# Side-chain requirements of a nanobody against a GIY-YIG nuclease family protein

The surface that the nanobody covers on its target, a bacterial GIY-YIG nuclease family protein, takes in one face of a helix, a neighbouring strand, and a long loop region toward the C-terminus. All structures and outcomes described here are model predictions, not experimental results.

Target sequence: MYYVYILKLSNKQIYTGFTHNLRERIKQHQHGKAKFTSKRLPVELIHYEAYVRESDARRREKFLKTSEGKNLLKKQIRDILTEKETISMERCPSGLRSRSCPDIHRDTMGLS

Starting nanobody: EVQLVESGGGVVQPGRSLRLSCAASGFTFDDYVMHWVRQAPGKGLEWIGNILFPEYKNYNPSLKSLVTISRDDSTNTLYLQMNSLRAEDTAIYYCARPPLGQTGPRGEYLDSWGKGTLVTVSS

A model of the two together, with the target as the first chain:
């Protein structure tokens, strides 16, 4: 698997990276061993994508480093970027996919 | 087919510890962030925490001192260790999986759920 990953830096900027080994690469960033991010600790893994083909992952990495790619990504992962932790899960969210969450609420798509 | 099966629930006395397990199948377990969520009687869902790696775990701040999440990727098993259990910890405990690549503590991203295991803390 080939990974494209997104870090949130201490200055609130996002960093896009590519790796064959996500766990080791994140560890390197967290320990200050990556030149660009070492001055922006702590870092947080906020998003990642996995690709079977290296070329698909590298194409995605290149796109996410453009202004257009960053803008689309920020819309996709808006909630984790706002640092609002949504810890209360009082209802099943919209877009529930495989199995429904246990029988709580039906207002996940509410107009409010 | 994605399957998540919780086990290890039961009746326990206050102050005791309990370890829950979640057996996962039908997907590449190592690649996913895994979550624990609970629901007390008459209450909404409460997020407990998540894990991707031993170095990447997040906990609900209100529960952080009471729980430990771990995983064994060789056996496709997620664990929840709970200590110093109280009556308010009585709940159905669920493991859940988000879509690939999602790391946040958001319940709205959890697309696969187990059926849950009941933990009852009573004297």
């Amino acid at each position: 698997m080939y990974y494209v990953y997104i870090l949130k830096l201490s200055n609130k900027q996002i960093y896009t990276g590519f790796t064959h080994n996500l766990r080791e690469r994140i560890k390197q960033h967290q320990h200050g061993k990556a030149k660009f991010t070492s001055k922006r600790l702590p870092v947080e893994l906020i998003h990642y994508e996995a690709y079977v083909r290296e070329s698909d992952a590298r194409r995605r990495e290149k796109f996410l480093k453009t202004s257009e790619g960053k803008n689309l990504l920020k819309k996709q992962i808006r909630d984790i970027l706002t640092e609002k932790e949504t810890i209360s899960m009082e209802r099943c969210p919209s877009g529930l996919r495989s199995r429904s969450c246990p029988d709580i609420h039906r207002d996940t798509m509410g107009l409010s | 087919e994605v399957q998540l099966v919780e086990s290890g629930g039961g009746v326990v006395q206050p102050g005791r510890s309990l370890r829950l397990s979640c057996a996962a199948s039908g997907f590449t377990f190592d690649d996913y962030v895994m979550h624990w969520v609970r629901q007390a009687p008459g209450k909404g869902l409460e997020w407990i925490g998540n894990i991707l790696f031993p170095e990447y775990k997040n906990y609900n701040p209100s529960l952080k001192s009471l729980v430990t999440i771990s995983r064994d990727d060789s056996t496709n098993t997620l664990y929840l260790q709970m200590n110093s259990l109280r009556a308010e910890d009585t709940a159905i405990y669920y493991c859940a999986r988000p879509p690939l690549g999602q790391t946040g503590p958001r319940g709205e991203y959890l697309d696969s759920w187990g059926k849950g295991t009941l933990v009852t803390v009573s004297s």

Numbering runs sequentially along each chain and follows no antibody scheme. In the starting complex, the binder's CDR2 meets the target helix at Leu22 and Arg23, all three CDRs contact the target strand between Leu45 and Tyr48, and the framework lies against the long loop. Each round mutates the template, meaning the best design so far.

## 1. F53L + D111A

The likely effect of F53L + D111A is that binding gets much weaker. In the template, binder Phe53 rests against target Leu22 and Arg23, while binder Asp111 has no lasting contact with the target. The variant cannot be placed reliably, and the loss cannot be assigned to either mutation alone.

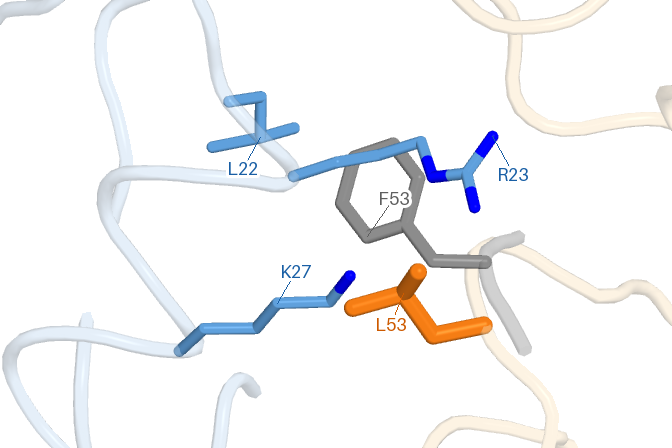
F53L beside target Leu22, Arg23 and Lys27, with the old side chain in gray, the new one in orange and target residues in blue. The close-ups each come from a single predicted structure, whose polar contacts are dashed; the text follows the consensus of the predictions, so the two can differ.

## 2. V33W + F53Q

Relative to the template, V33W + F53Q seems to leave predicted complex formation about the same. Binder Val33 only grazes target Tyr48, whereas Trp33 lies against target Pro42. Binder Gln53 trades the phenylalanine's packing for a hydrogen bond to target His31. The nanobody shifts, and its Asp31 leaves target Tyr3 and Tyr48 for Lys27 and His31. Gains and losses may cancel, and the template is retained.

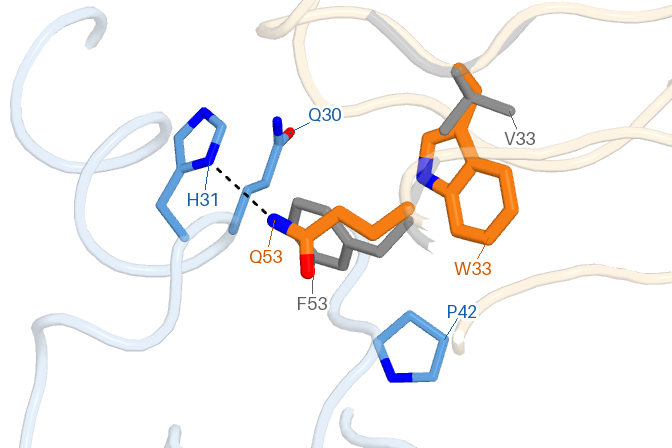
V33W + F53Q with target Gln30, His31 and Pro42, the old binder superposed on the new pose.

## 3. D31W

The model says D31W leaves the interface about as strong as before. Binder Asp31 gives up its hydrogen bond to target Tyr3, and in a shifted pose the tryptophan leans on target Met1. The backbone hydrogen bond to target Tyr48 survives. Nonpolar contact apparently offsets the lost polar one, and the mutation is not kept.

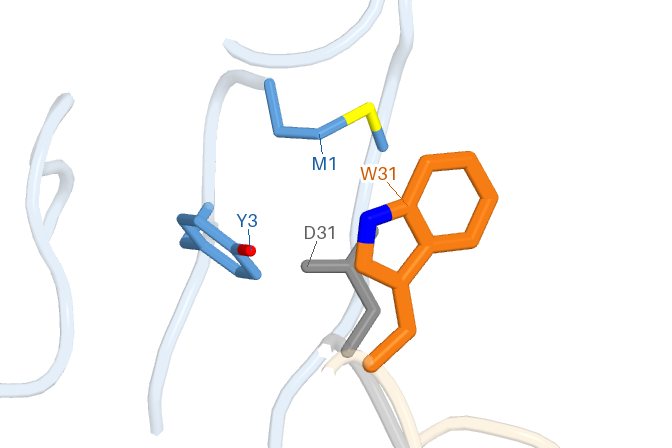
D31W with target Met1 and Tyr3.

## 4. G101Y

Within the binder, G101Y decreases predicted affinity for the target. Gly101, in CDR3, forms a backbone-to-backbone hydrogen bond with target Tyr48, and the tyrosine variant has no dependable pose. This close approach of two main chains may require glycine's small size or its unusual freedom of backbone angles.

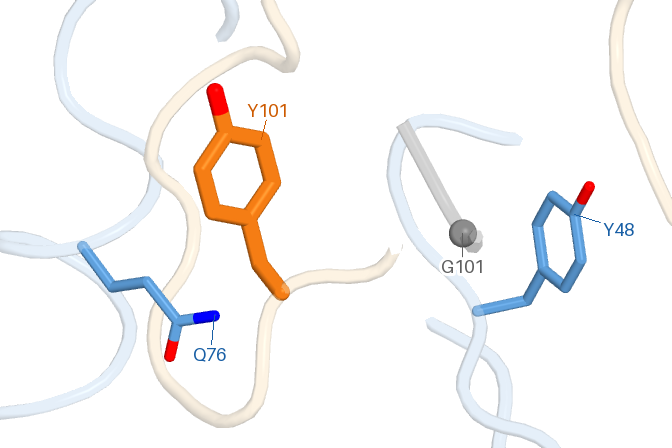
G101Y with target Tyr48 and Gln76, the variant superposed on the template's pose.

## 5. Y32N

The likely effect of Y32N is weaker binding. Binder Tyr32 makes only glancing contact with target Tyr48, yet with asparagine the model settles on no clear complex. So slight a contact does not explain the loss, although the ring may help to shape CDR1.

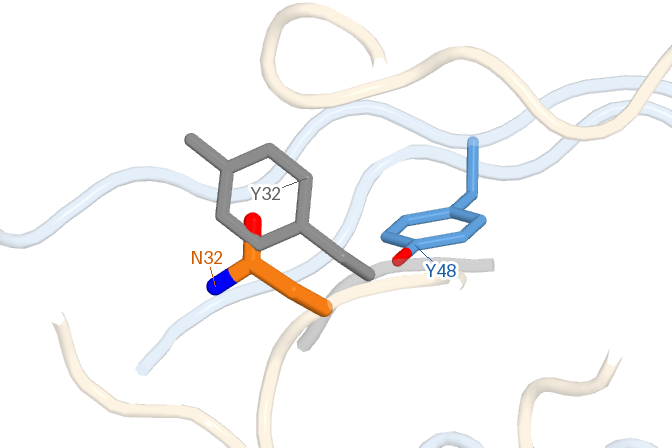
Y32N with target Tyr48.

## 6. N58R

Relative to the template, N58R is predicted to favor complex formation. Binder Asn58, in CDR2, has no consistent partner, whereas arginine forms a salt bridge with target Glu44 as the pose shifts. Its length and positive charge probably let it engage an acidic strand residue beyond the reach of asparagine. This variant becomes the template.

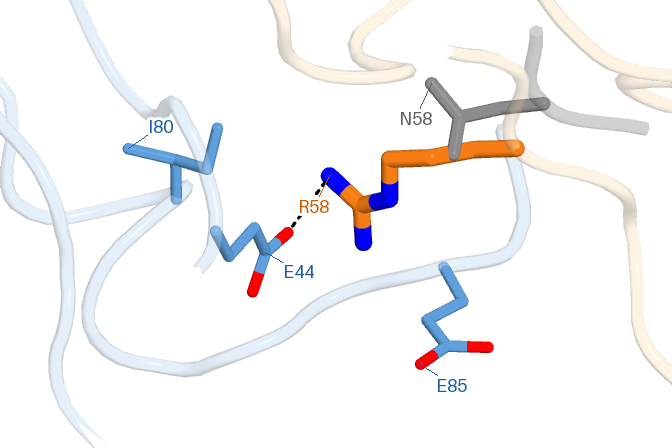
N58R with target Glu44, Ile80 and Glu85.

## 7. G101N

According to the model, G101N greatly weakens the interface. The template's backbone bond between binder Gly101 and target Tyr48 gives way to an uncertain pose. Asparagine is much smaller than tyrosine, which suggests that even a modest side chain is hard to accommodate here.

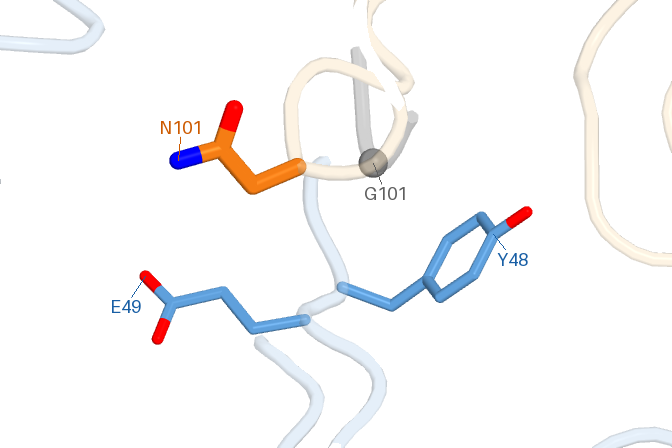
G101N with target Tyr48 and Glu49.

## 8. Y59R

The Y59R change does not appreciably alter the binder's computed affinity. Binder Tyr59 just brushes target Glu85, and the arginine finds no regular partner. Added positive charge in CDR2 therefore seems useful only where it pairs with an acidic group. The template is unchanged.

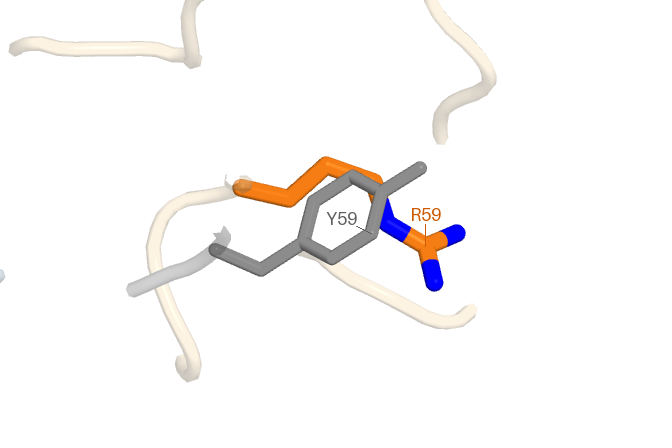
Y59R, with no target residue near enough to be drawn.

## 9. G101R + R106P

The expected effect of G101R + R106P is much weaker binding. In the template, binder Gly101 bonds to the backbone of target Tyr48, and binder Arg106 lies against target Asp79 in a salt bridge. No trustworthy pose emerges for the variant. Losing the glycine could be enough, though proline may also distort CDR3, and the two effects are not separated.

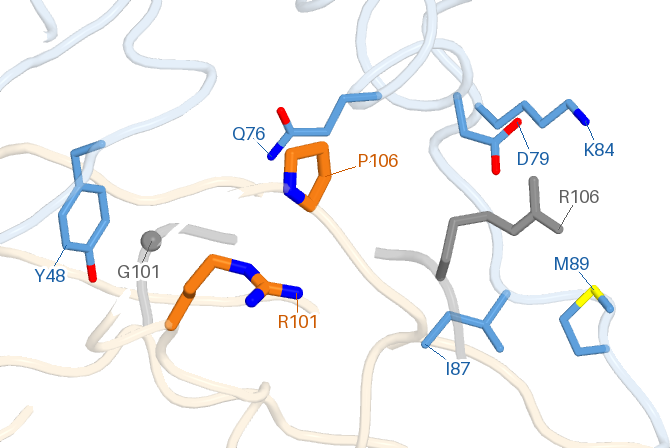
G101R + R106P with target Tyr48, Gln76, Asp79, Lys84, Ile87 and Met89, the variant superposed on the template's pose.

## 10. L52M

Compared with the template, L52M seems to disfavor complex formation in the model. Both leucine and methionine at this CDR2 position sit against target Tyr48, and binder Tyr56 even gains contact with target Gln30. The contacts do not account for the decline, but branched leucine may fit the ring better than the more flexible methionine.

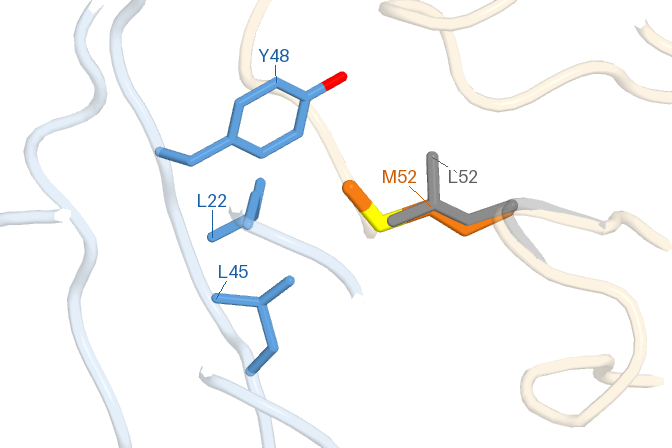
L52M with target Leu22, Leu45 and Tyr48, the old binder superposed on the new pose.

## 11. Y32V

The model says Y32V weakens the interface. Valine, like tyrosine, only skims target Tyr48, but the pose moves. Binder Asp31 gains packing against target Tyr3, while binder Leu100 and Gly101 lose their respective packing and backbone bond with target Tyr48. Binder Thr103 also loses its hydrogen bond to target Leu45. Together with Y32N, this suggests that Tyr32 acts indirectly, keeping CDR3 seated on the strand.

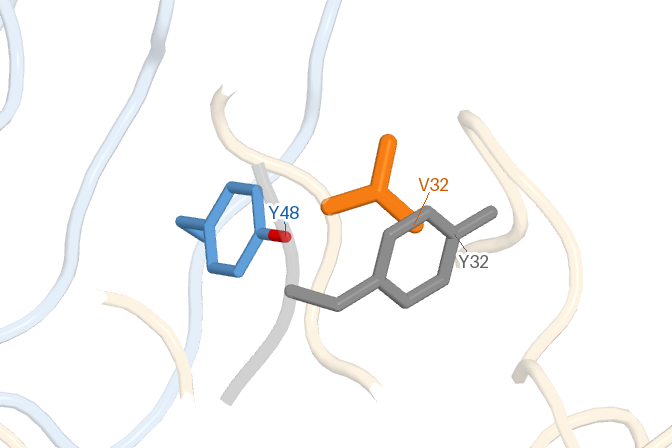
Y32V with target Tyr48.

## 12. T103L

Within the binder, T103L lowers modelled affinity. Binder Thr103 both packs along the strand and hydrogen bonds to the backbone of target Leu45 and Ile46. In a shifted pose, leucine covers target Leu45 through Tyr48 but has no hydroxyl to offer. Wider nonpolar contact apparently fails to repay the loss of those bonds.

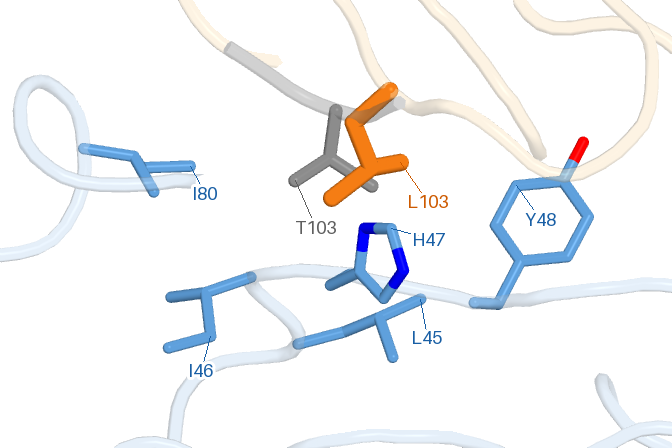
T103L with target Leu45, Ile46, His47, Tyr48 and Ile80.

## 13. V33Y

The likely effect of V33Y is that binding gets weaker. Binder Val33 has marginal contact with target Tyr48, and the variant's placement is uncertain. Bulk alone is a poor explanation, since tryptophan is tolerated here alongside F53Q, so the cause remains open.

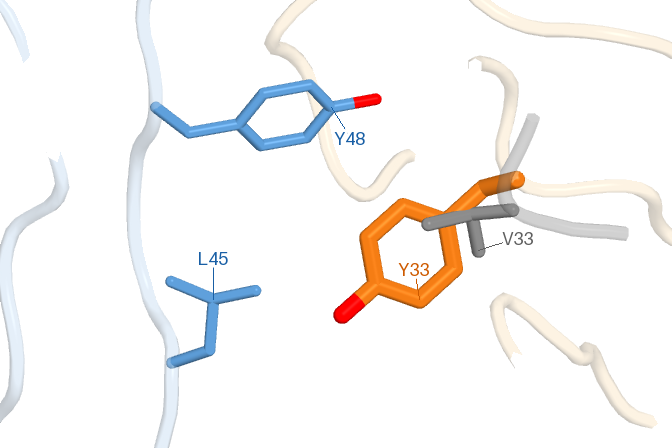
V33Y with target Leu45 and Tyr48.

## 14. G101K

Relative to the template, G101K is predicted to strongly disfavor complex formation. Again, replacing the glycine that bonds to target Tyr48 leaves no well-defined complex. Aromatic, neutral polar and basic replacements all fare poorly, pointing to a constraint of space or backbone shape more than of charge.

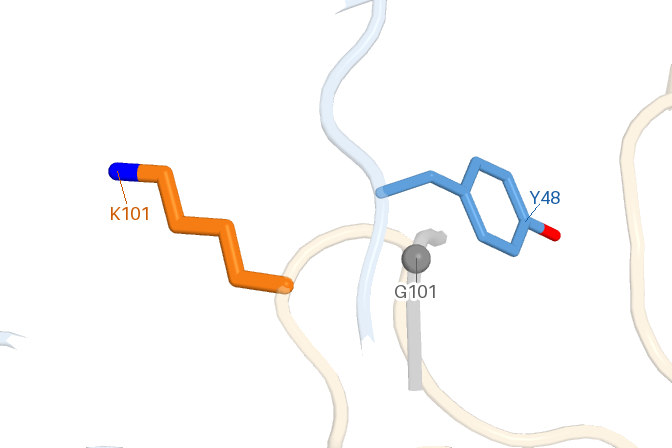
G101K with target Tyr48, the variant superposed on the template's pose.

## 15. R106G

In the model, R106G strengthens the interface. Binder Arg106 surrenders its salt bridge with target Asp79, and the glycine scarcely reaches target Thr86 and Met89. The gains lie elsewhere: the backbone of binder Val33 hydrogen bonds to target Tyr48, and binder Tyr56 settles against target Ile26 and Gln30. A more flexible CDR3 may allow the other loops to seat better. R106G joins N58R in the template.

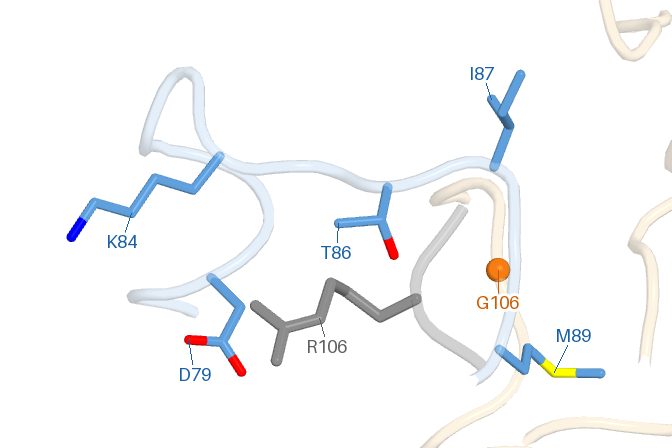
R106G with target Asp79, Lys84, Thr86, Ile87 and Met89.

## 16. E55Y

The E55Y change sharply decreases the binder's predicted affinity. Binder Glu55 lies along target Arg23 and forms a salt bridge with it. Tyrosine instead bonds to that residue's backbone and contacts target Lys27 and Gln30. Binder Pro54 loses target Arg23, and binder Val33 loses target Tyr48. New contacts, including a salt bridge from binder Asp73 to target Arg23, do not compensate, suggesting that the acid is best placed within CDR2.

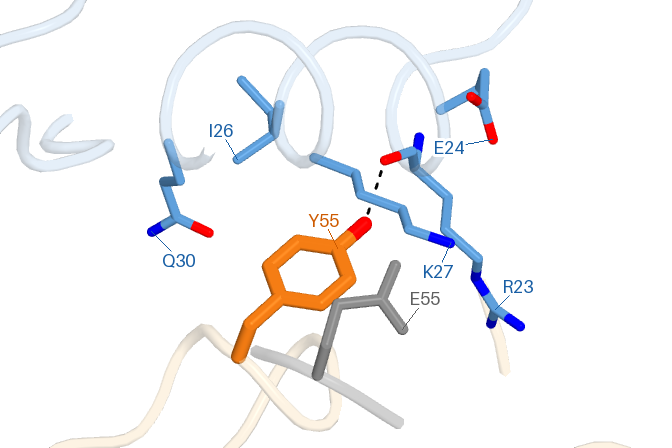
E55Y with target Arg23, Glu24, Ile26, Lys27 and Gln30.

## 17. Y56P

The expected effect of Y56P is far weaker binding. Binder Tyr56 spans helix and strand, touching target Ile26, Gln30 and Leu45 and hydrogen bonding to the backbone of the last. The proline variant cannot be positioned with confidence. Proline lacks both aromatic ring and hydroxyl, and may also bend CDR2 unfavorably.

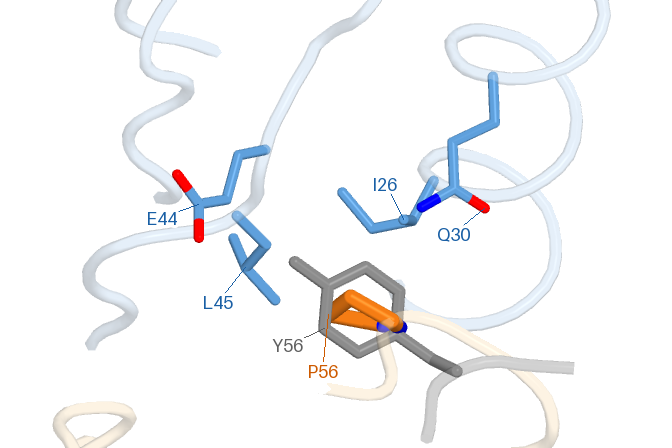
Y56P with target Ile26, Gln30, Glu44 and Leu45.

## 18. G106R + G107I

Relative to the template, G106R + G107I is predicted to favor complex formation. The two binder glycines hardly engage the target. In a shifted pose, the restored Arg106 contacts target Asp79, Lys84 and Glu85 and bonds to the Lys84 backbone. Binder Ile107 lies across target Ile87, Ser88 and Met89 and pairs its backbone with that of target Thr86, which also gains hydrogen bonds from binder Pro105 and Glu108. The branched nonpolar side chain plausibly holds this partly hydrophobic loop against CDR3. Both mutations are kept.

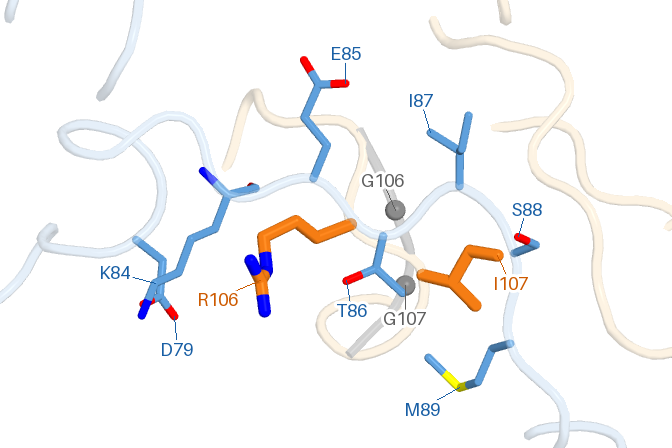
G106R + G107I with target Asp79 and Lys84 through Met89.

## The resulting design

The best design overall is that of round 18: EVQLVESGGGVVQPGRSLRLSCAASGFTFDDYVMHWVRQAPGKGLEWIGNILFPEYKRYNPSLKSLVTISRDDSTNTLYLQMNSLRAEDTAIYYCARPPLGQTGPRIEYLDSWGKGTLVTVSS

Because binder position 106 returns to arginine, the net change from the start is N58R + G107I. Only G107I separates this design from the round 6 template, which points to the isoleucine as the source of the advance over that design. Predicted binding is far better than at the start, although confidence in the modelled interface is only moderate.

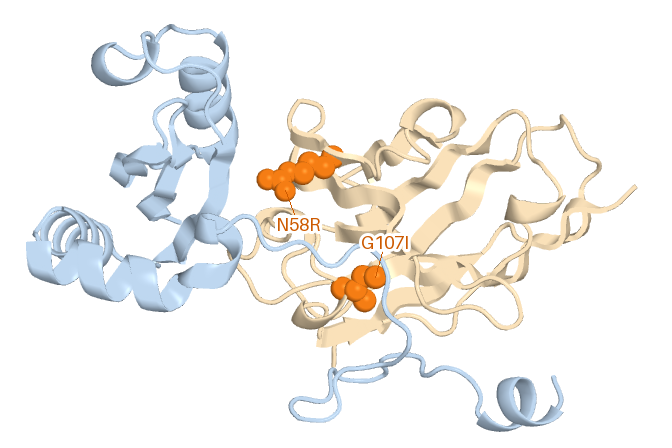
The whole final complex, with the target in pale blue, the binder in pale orange and the side chains changed by N58R + G107I as orange spheres.

## What the target wants from a binder

Along the target strand, the predictions favor backbone hydrogen bonding: glycine at binder position 101 opposite target Tyr48, and threonine at 103 for target Leu45 and Ile46. Leucine at binder position 52 suits the target's Tyr48 ring, and arginine at 58 complements target Glu44. At the helix, they favor binder Glu55 paired with target Arg23, and binder Tyr56 bridging to the strand. Against the long loop, they favor a nonpolar isoleucine at binder position 107. Its neighbour at 106 depends on context, with glycine preferred beside Gly107 and arginine well accommodated beside Ile107.

The predictions argue against adding a side chain at binder position 101, trading the polar groups at 55 or 103 for bulk, or introducing proline at 56 or tyrosine at 33. They also favor retaining binder Tyr32 despite its slight contact, whereas positions 31 and 59 each tolerate the replacement tried without benefiting from it.